The target is a chromo domain-containing protein from Mycena rosella.

Target sequence: MGTPNAAPGATDLRSAVEVESDNENDSDEEETGIEFFNGHRWESRRNLEFQVVWTDGDVTWEPLANVNDCAAMEEYLVHRNIDDPLLLSKHKFLINPALKATNA

Starting antibody Fv, numbered sequentially along each chain: VH: QVQLQESGPGLVKPSETLSLTCTVSGGSISGYDLSWIRQPPGKGLEWIGYITKVGFARYNPSLKSRVTISVDTAKNQFSLNLNSVTAADTAVYYCARDPGLYGDDDDDDDDTMVWGQGTPVTVSS VL: DIVMTQSPLSLPVTPGEPASMSCRSSQSPSKKYRINPVDWYLQKPGQSPQLLIYLISERASGVSDRFSGSGSGTNFTLKISRVEAEDVGVYYCMQVNPTIETFGPGTKVDIK

Backbone model:
Amino acid sequence: MGTPNAAPGATDLRSAVEVESDNENDSDEEETGIEFFNGHRWESRRNLEFQVVWTDGDVTWEPLANVNDCAAMEEYLVHRNIDDPLLLSKHKFLINPALKATNA
Amino acid sequence: QVQLQESGPGLVKPSETLSLTCTVSGGSISGYDLSWIRQPPGKGLEWIGYITKVGFARYNPSLKSRVTISVDTAKNQFSLNLNSVTAADTAVYYCARDPGLYGDDDDDDDDTMVWGQGTPVTVSS
Amino acid sequence: DIVMTQSPLSLPVTPGEPASMSCRSSQSPSKKYRINPVDWYLQKPGQSPQLLIYLISERASGVSDRFSGSGSGTNFTLKISRVEAEDVGVYYCMQVNPTIETFGPGTKVDIK
């Protein structure tokens, strides 16, 4: 359910994730992070997006700027033998095509 | 088969507003990023700005205070307004429709960028 | 502001021979990876520009496989494997970041 909504100057990371939390038994705040990237698409010549699977189970399409500097990016690129995400195929790709993004 | 055609006055007086319209035929503007580009006489290309398929416009910083790009989906047109022109705004003005890259599954025309023929605009008293 | 440079600015060619030209961006990445592609355009004499290569290396529809694009970081190259007379014109590279798409000054290709 977490959809990052970034102001123009805060497009780097999912900003809707809860703030710092202590992990306690009852009523603990949930932390939301990126589990992995399920795929990519060029939404336009100007906009590379990744299908992000979040630790809370949500799936969303996110622009490169929001996910540029995270471990899931490195893993995705290494798996595809690519050093720069701008070299990713123009063709939409999904590892598991059964996953559906909530913001598609 | 998709064609773009620029229209508007070829002569504009200094300090006035340059208004151009791009009319698209043989295809749709919906679902595409749309651009304006210009070329001063004997010089290279300069990107003026674009408007995305969801309506966000971005403009060349050197022009941003004077330029507006707008879309009229009902007329299949998009437009350029450039305020307070000077002789430096004399150029051929082009409109363009970006390639339809694969963002969903229903579009197979994904590698074609279509340009208008260009319309010369002179800023002179 | 991004400054794009192209080299050479003038490229005399002989039909049947290969040709190569380069493009360099002054861009300093604000993130680990750049977020804007590099495109190549050709403007033949008396014509509107046309897209040749987008996303660094993808040929636009209808573009001959004699054209290829490559590059990484701040340096990009367009190659023509065998020049033909219809390849005459000005070749522009273009990059968007951090503000808007920025054209290079162009490489003018002429027959010797």

All structures and outcomes described here are computed by a structural model, and none has been verified by measurement.

The variant combining heavy-chain D98W and light-chain I56L is a predicted setback. In the starting design, D98 in CDR-H3 forms salt bridges with target R45 and R46, while I56 in CDR-L2 rests against target L87. The variant cannot be placed reliably, but replacing a carboxylate between two arginines with a bulky, neutral ring is a plausible cause.

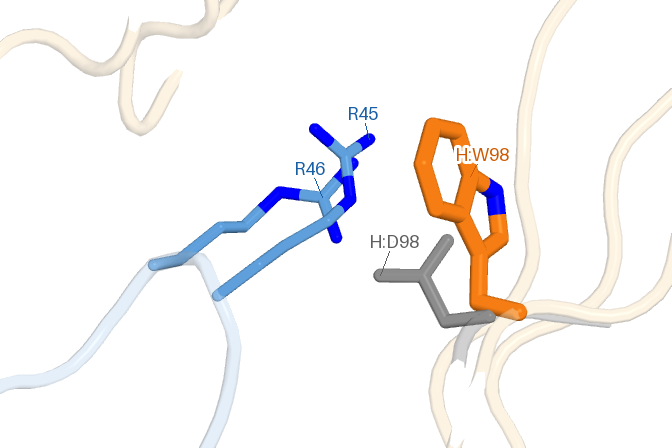
Heavy-chain D98W beside target R45 and R46, with the old side chain gray, the new one orange and target residues blue. Dashes in these pictures mark polar contacts in a single prediction; some don't hold up in repeat predictions, and the text doesn't count them.

The predicted outcome for heavy-chain D33G with light-chain Y54D is a large loss. D33 in CDR-H1 pairs with target R46, and framework Y54 lies against target K90 and hydrogen-bonds to it. No dependable pose emerges. Glycine cannot keep the salt bridge, and aspartate, though complementary to lysine, may lack the tyrosine's reach and surface.

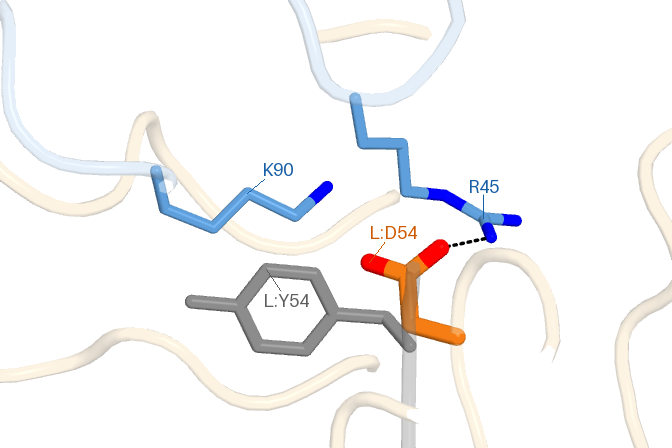
Light-chain Y54D with target R45 and K90.

Under heavy-chain G103P and light-chain L55Y, predicted affinity falls sharply. G103 in CDR-H3 has no lasting target contact, whereas L55 in CDR-L2 leans on target W42. The variant's placement is uncertain, so proline may distort the loop, tyrosine may crowd the interface, or both.

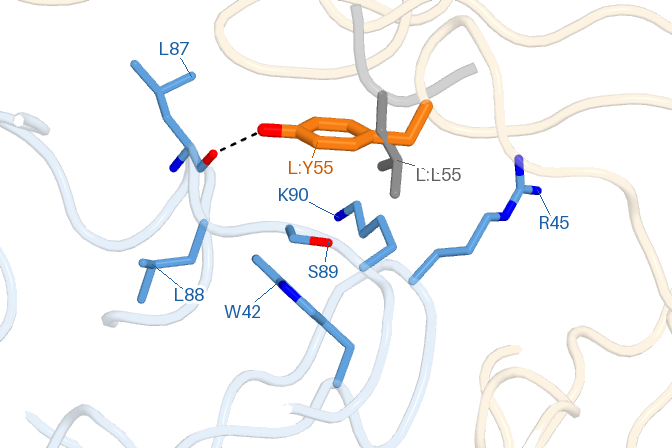
Light-chain L55Y among target W42, R45, L87 and K90.

Light-chain D39N together with Y54S is expected to reduce binding. The first edit removes the CDR-L1 charge that pairs with target R45, and the second removes the ring beside target K90. The model finds no convincing arrangement, which suggests that small, neutral polar groups cannot replace both interactions.

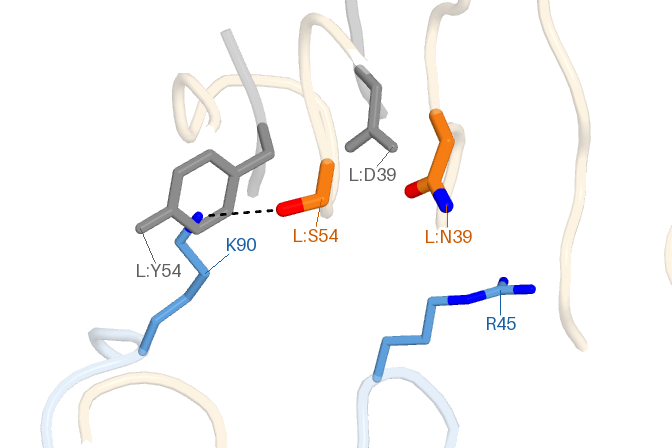
Light-chain Y54S and D39N near target R45 and K90.

Light-chain I35L with P37T amounts to a large predicted improvement. Both lie in CDR-L1. Leucine keeps the isoleucine's contact with target L64 and adds A65, perhaps because branching farther from the backbone suits this hydrophobic helical patch. Proline only grazed target R45 and L86, whereas threonine settles against W42 and L86. Light-chain Y54 also gains contact with target R45. Both edits enter the working design, their contributions unseparated.

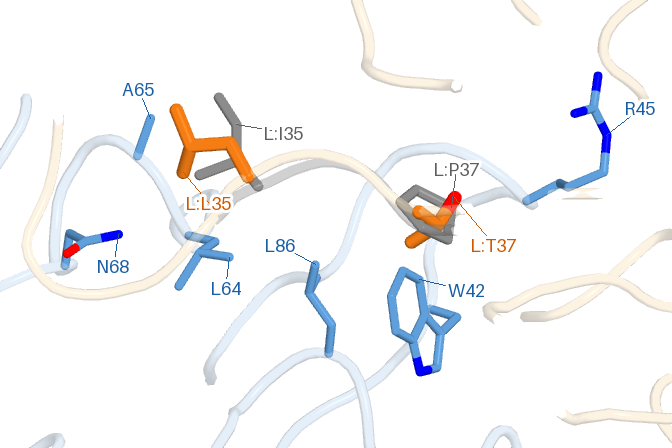
Light-chain I35L and P37T with target W42, L64, A65 and L86.

Against this working design, the computed outcome for light-chain Y33L with I56A is a heavy loss. Y33 in CDR-L1 spreads across target N68, M73, L77 and P85 and makes a backbone hydrogen bond to N68, while I56 now only skims target L86 and L87. Although the variant yields no trustworthy pose, losing the broad aromatic surface seems the likelier explanation.

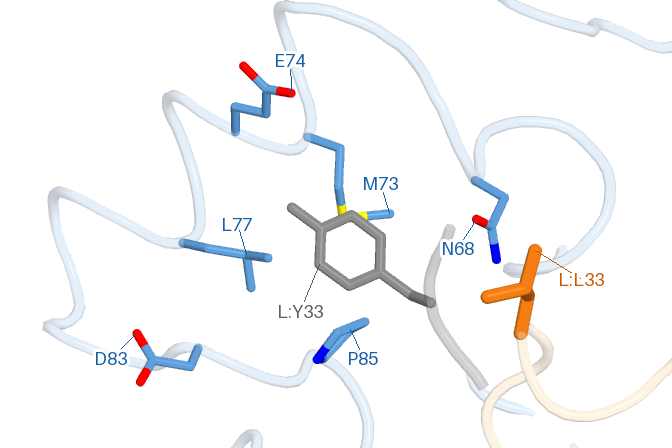
Light-chain Y33L, laid onto the earlier design's pose, near target N68, M73, L77 and P85.

With light-chain K31Y and V96L, modelled affinity moves upward. In CDR-L1, lysine touched target N68, and tyrosine covers both A65 and N68. In CDR-L3, the longer leucine extends valine's contact with target R46 to R45. Heavy-chain P99 and light-chain P98 pick up target R45 and N47, respectively. The added packing apparently outweighs the loss of light-chain T37's contacts and of a salt bridge between light-chain E101 and target R45. Both edits are carried forward.

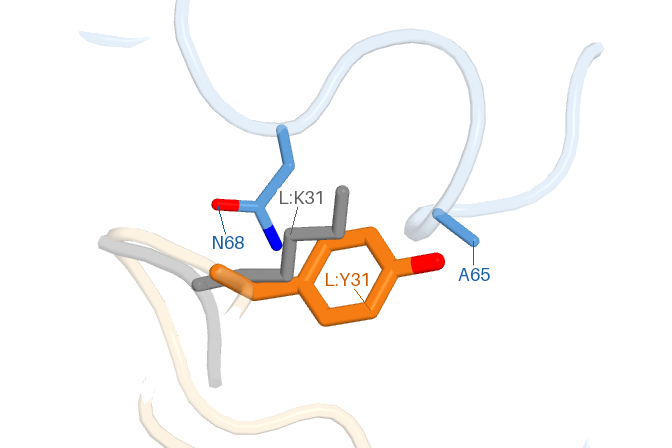
Light-chain K31Y beside target A65 and N68.

What heavy-chain D33M with Y50D does to predicted binding is reduce it. The edits exchange roles around target R46: position 33 trades its salt bridge for packing, and position 50, in CDR-H2, does the reverse. Light-chain E101 regains target R45, but heavy-chain K53 and D98 lose their salt bridges to target E43 and R46. The placement of charge around this arginine therefore seems to matter.

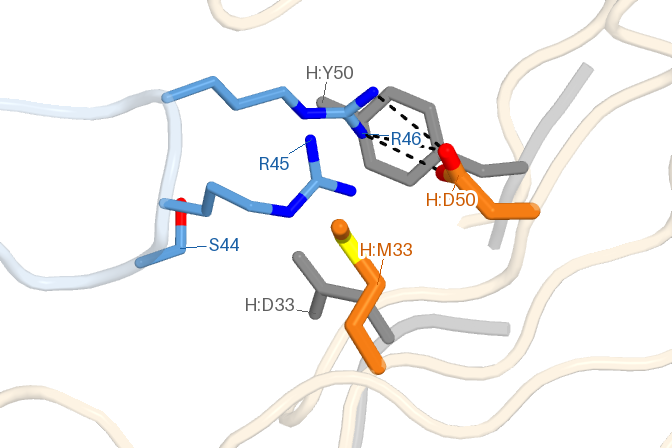
Heavy-chain D33M and Y50D with target S44, R45 and R46.

Light-chain L35W with N97Q is, in the model, a major setback. Tryptophan retains target L64 but gives up A65, and glutamine loses asparagine's faint CDR-L3 contact with target R46. Light-chain Y31 also leaves target A65 and N68, and light-chain Y33 leaves L77, as might happen if the indole were too large for the loop's fit.

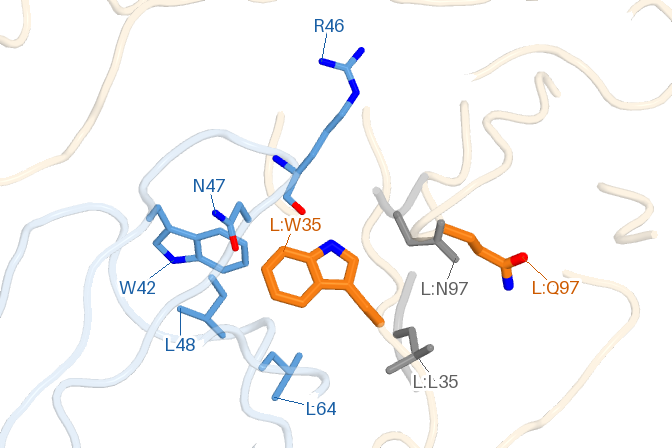
Light-chain L35W and N97Q near target W42, R46 and L64, with the old binder laid onto the new pose.

For heavy-chain L101E with light-chain Y33G, the expected outcome is a large loss. L101 in CDR-H3 only brushed target E43, and glutamate makes no stable contact. Glycine forfeits the tyrosine's extensive packing and its hydrogen bonds to target N68 and E74. Light-chain K32 and R34 also lose their salt bridges to target E74 and D84, suggesting that the ring helps seat the surrounding loop.

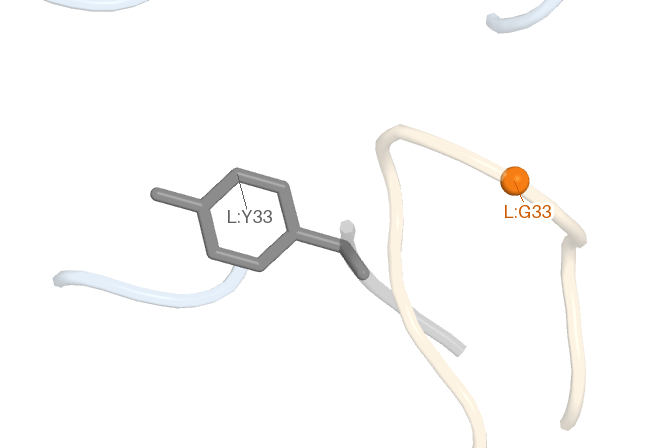
Light-chain Y33G, with the old binder laid onto the new pose and no target residue close enough to draw.

Under light-chain Y31G and E101D, computed affinity drops steeply. The shorter acid in CDR-L3 still pairs with target R46, but glycine loses target A65 and scarcely reaches N68. Light-chain R34 lets go of target D84 and L86, and light-chain L35 of A65. These changes point toward the missing ring, although neither edit is isolated.

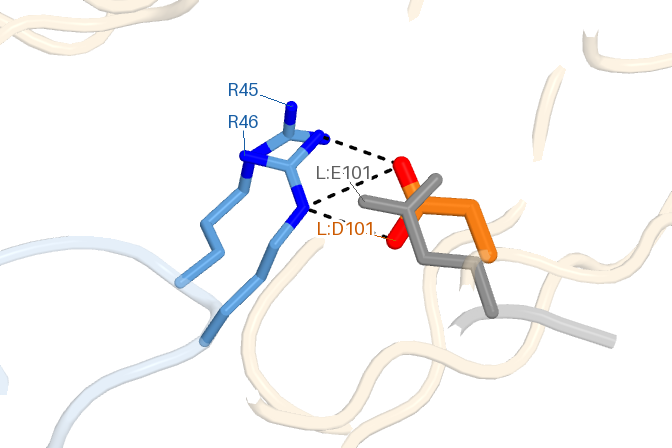
Light-chain E101D beside target R45 and R46.

Heavy-chain D104E with light-chain L55V does essentially nothing to predicted binding. The CDR-H3 salt bridge to target K92 fades to a glancing contact, while valine keeps target W42 and exchanges K90 for R45. Light-chain E101 gains a salt bridge to target R45, so the changes may offset one another. The working design stays as it is.

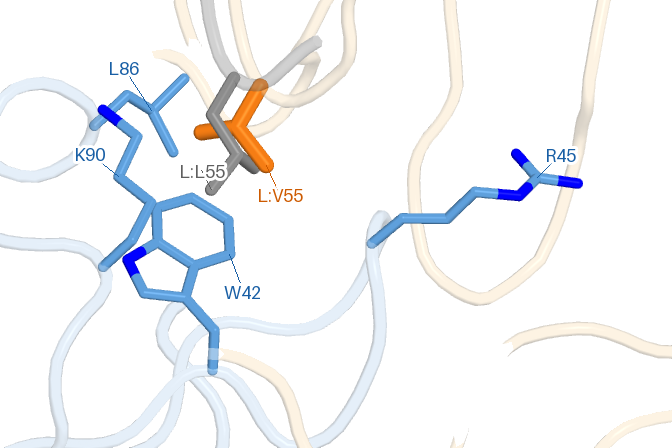
Light-chain L55V among target W42, R45, L86 and K90.

Heavy-chain M113V with light-chain E58D registers as a predicted improvement. At the end of CDR-H3, compact valine sits against target R45, which methionine hardly reached. In CDR-L2, the shorter aspartate surrenders glutamate's packing and salt bridge with target K90. Better packing at R45 may compensate, but the contacts do not fully explain the gain. Both edits join the working design.

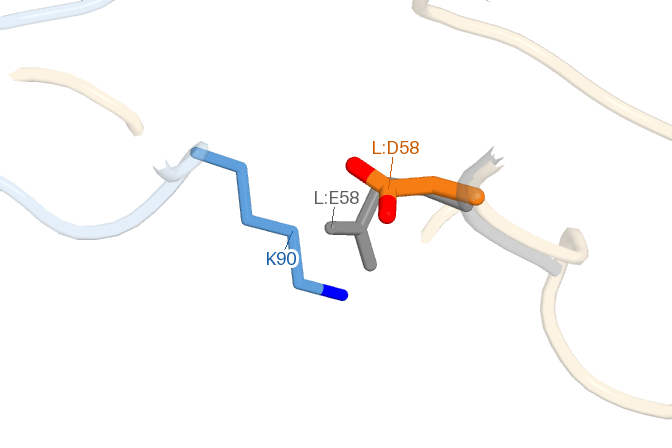
Light-chain E58D beside target K90.

The modelled outcome for light-chain L35G with Y54I is a severe loss. Glycine abandons target L64 and A65, and isoleucine keeps target R45 but has no hydroxyl to bond with K90. Light-chain Y31 again leaves target A65 and N68. Taken with the tryptophan variant, this suggests that position 35 suits a medium-sized aliphatic side chain.

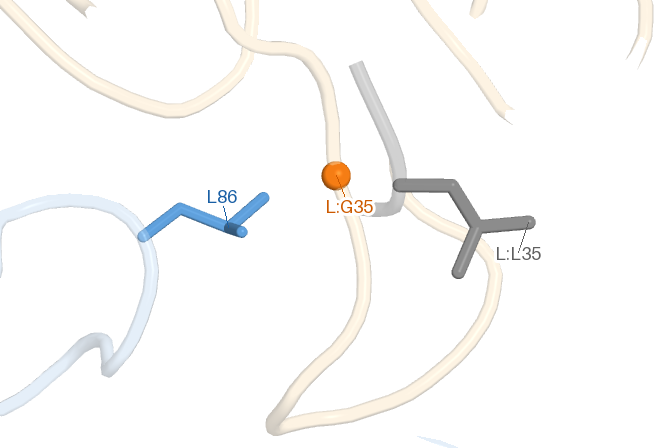
Light-chain L35G near target L86, with the old binder laid onto the new pose.

With heavy-chain Y50L and D104I, predicted affinity moves downward. Leucine still contacts target R46, and position 104 merely shifts its marginal contact from target K92 to H91. Elsewhere, heavy-chain D111 loses its salt bridge to target K90. An aromatic face may suit arginine better than leucine does, or the less acidic CDR-H3 may be responsible.

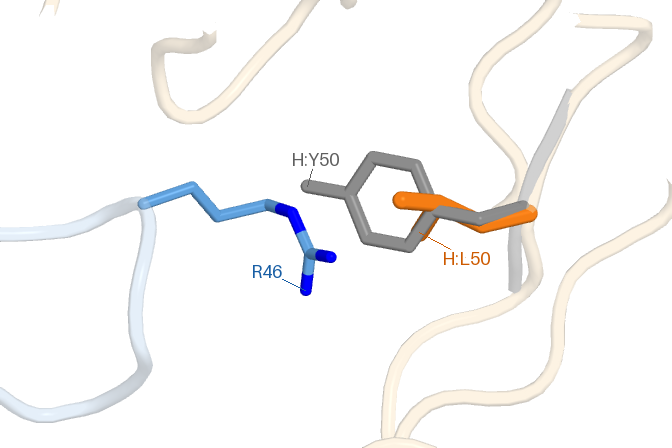
Heavy-chain Y50L beside target R46, with the old binder laid onto the new pose.

Pairing heavy-chain D104I with light-chain Y33M is expected to reduce binding greatly, and the resulting pose is unreliable. D104 has little target contact, whereas Y33 spans target N68, M73, E74, L77 and P85 and hydrogen-bonds to E74. Methionine offers neither a flat ring nor a hydroxyl. Since D104I also appeared in the preceding, milder loss, the tyrosine's removal probably contributes substantially.

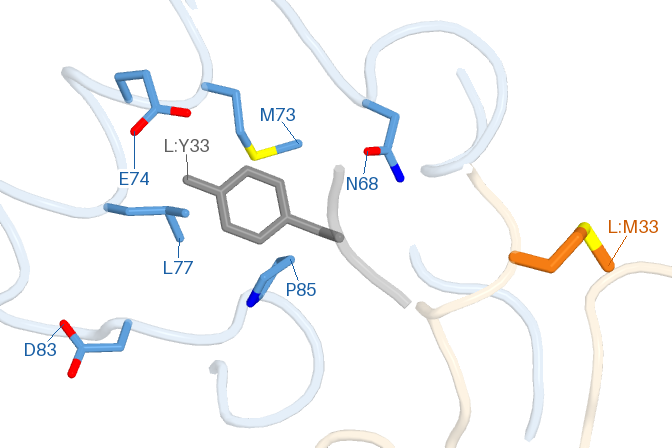
Light-chain Y33M, laid onto the earlier design's pose, near target N68, M73, E74, L77 and P85.

The best design overall carries light-chain K31Y, I35L, P37T, E58D and V96L with heavy-chain M113V. Its interface is modelled with confidence, and it is predicted to bind far better than the starting design.

Final sequence: VH: QVQLQESGPGLVKPSETLSLTCTVSGGSISGYDLSWIRQPPGKGLEWIGYITKVGFARYNPSLKSRVTISVDTAKNQFSLNLNSVTAADTAVYYCARDPGLYGDDDDDDDDTVVWGQGTPVTVSS VL: DIVMTQSPLSLPVTPGEPASMSCRSSQSPSYKYRLNTVDWYLQKPGQSPQLLIYLISDRASGVSDRFSGSGSGTNFTLKISRVEAEDVGVYYCMQLNPTIETFGPGTKVDIK

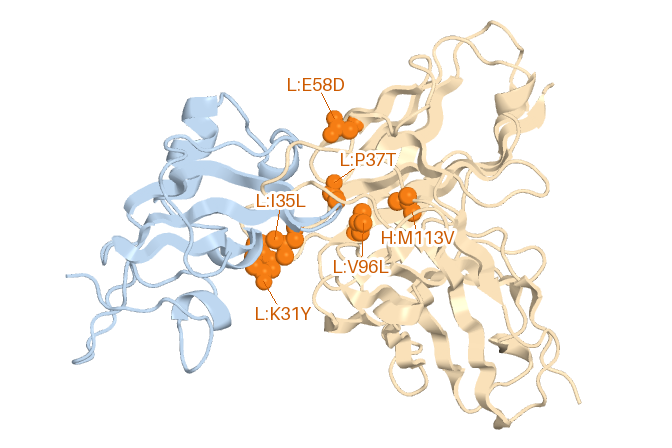
The final complex, with the target pale blue, the binder pale orange and side chains that differ from the start as orange spheres.

The predictions favor a binder that serves two chemically different surfaces, although paired edits leave each position's preference an inference. Target R45 and R46 call for well-placed acids at heavy-chain D33 and D98 and light-chain D39 and E101, supported by packing from heavy-chain Y50 and V113 and light-chain L96. The helical surface from target L64 to P85 calls for tyrosines at light-chain 31 and 33 and leucine at 35, flanked by light-chain K32 and R34 pairing with target E74 and D84. Light-chain Y54 and heavy-chain D111 hold target K90, and a modest aliphatic residue at light-chain 55 suits target W42. The predictions argue against removing or relocating the acids around the arginines, replacing these tyrosines, or putting glycine or tryptophan at light-chain 35.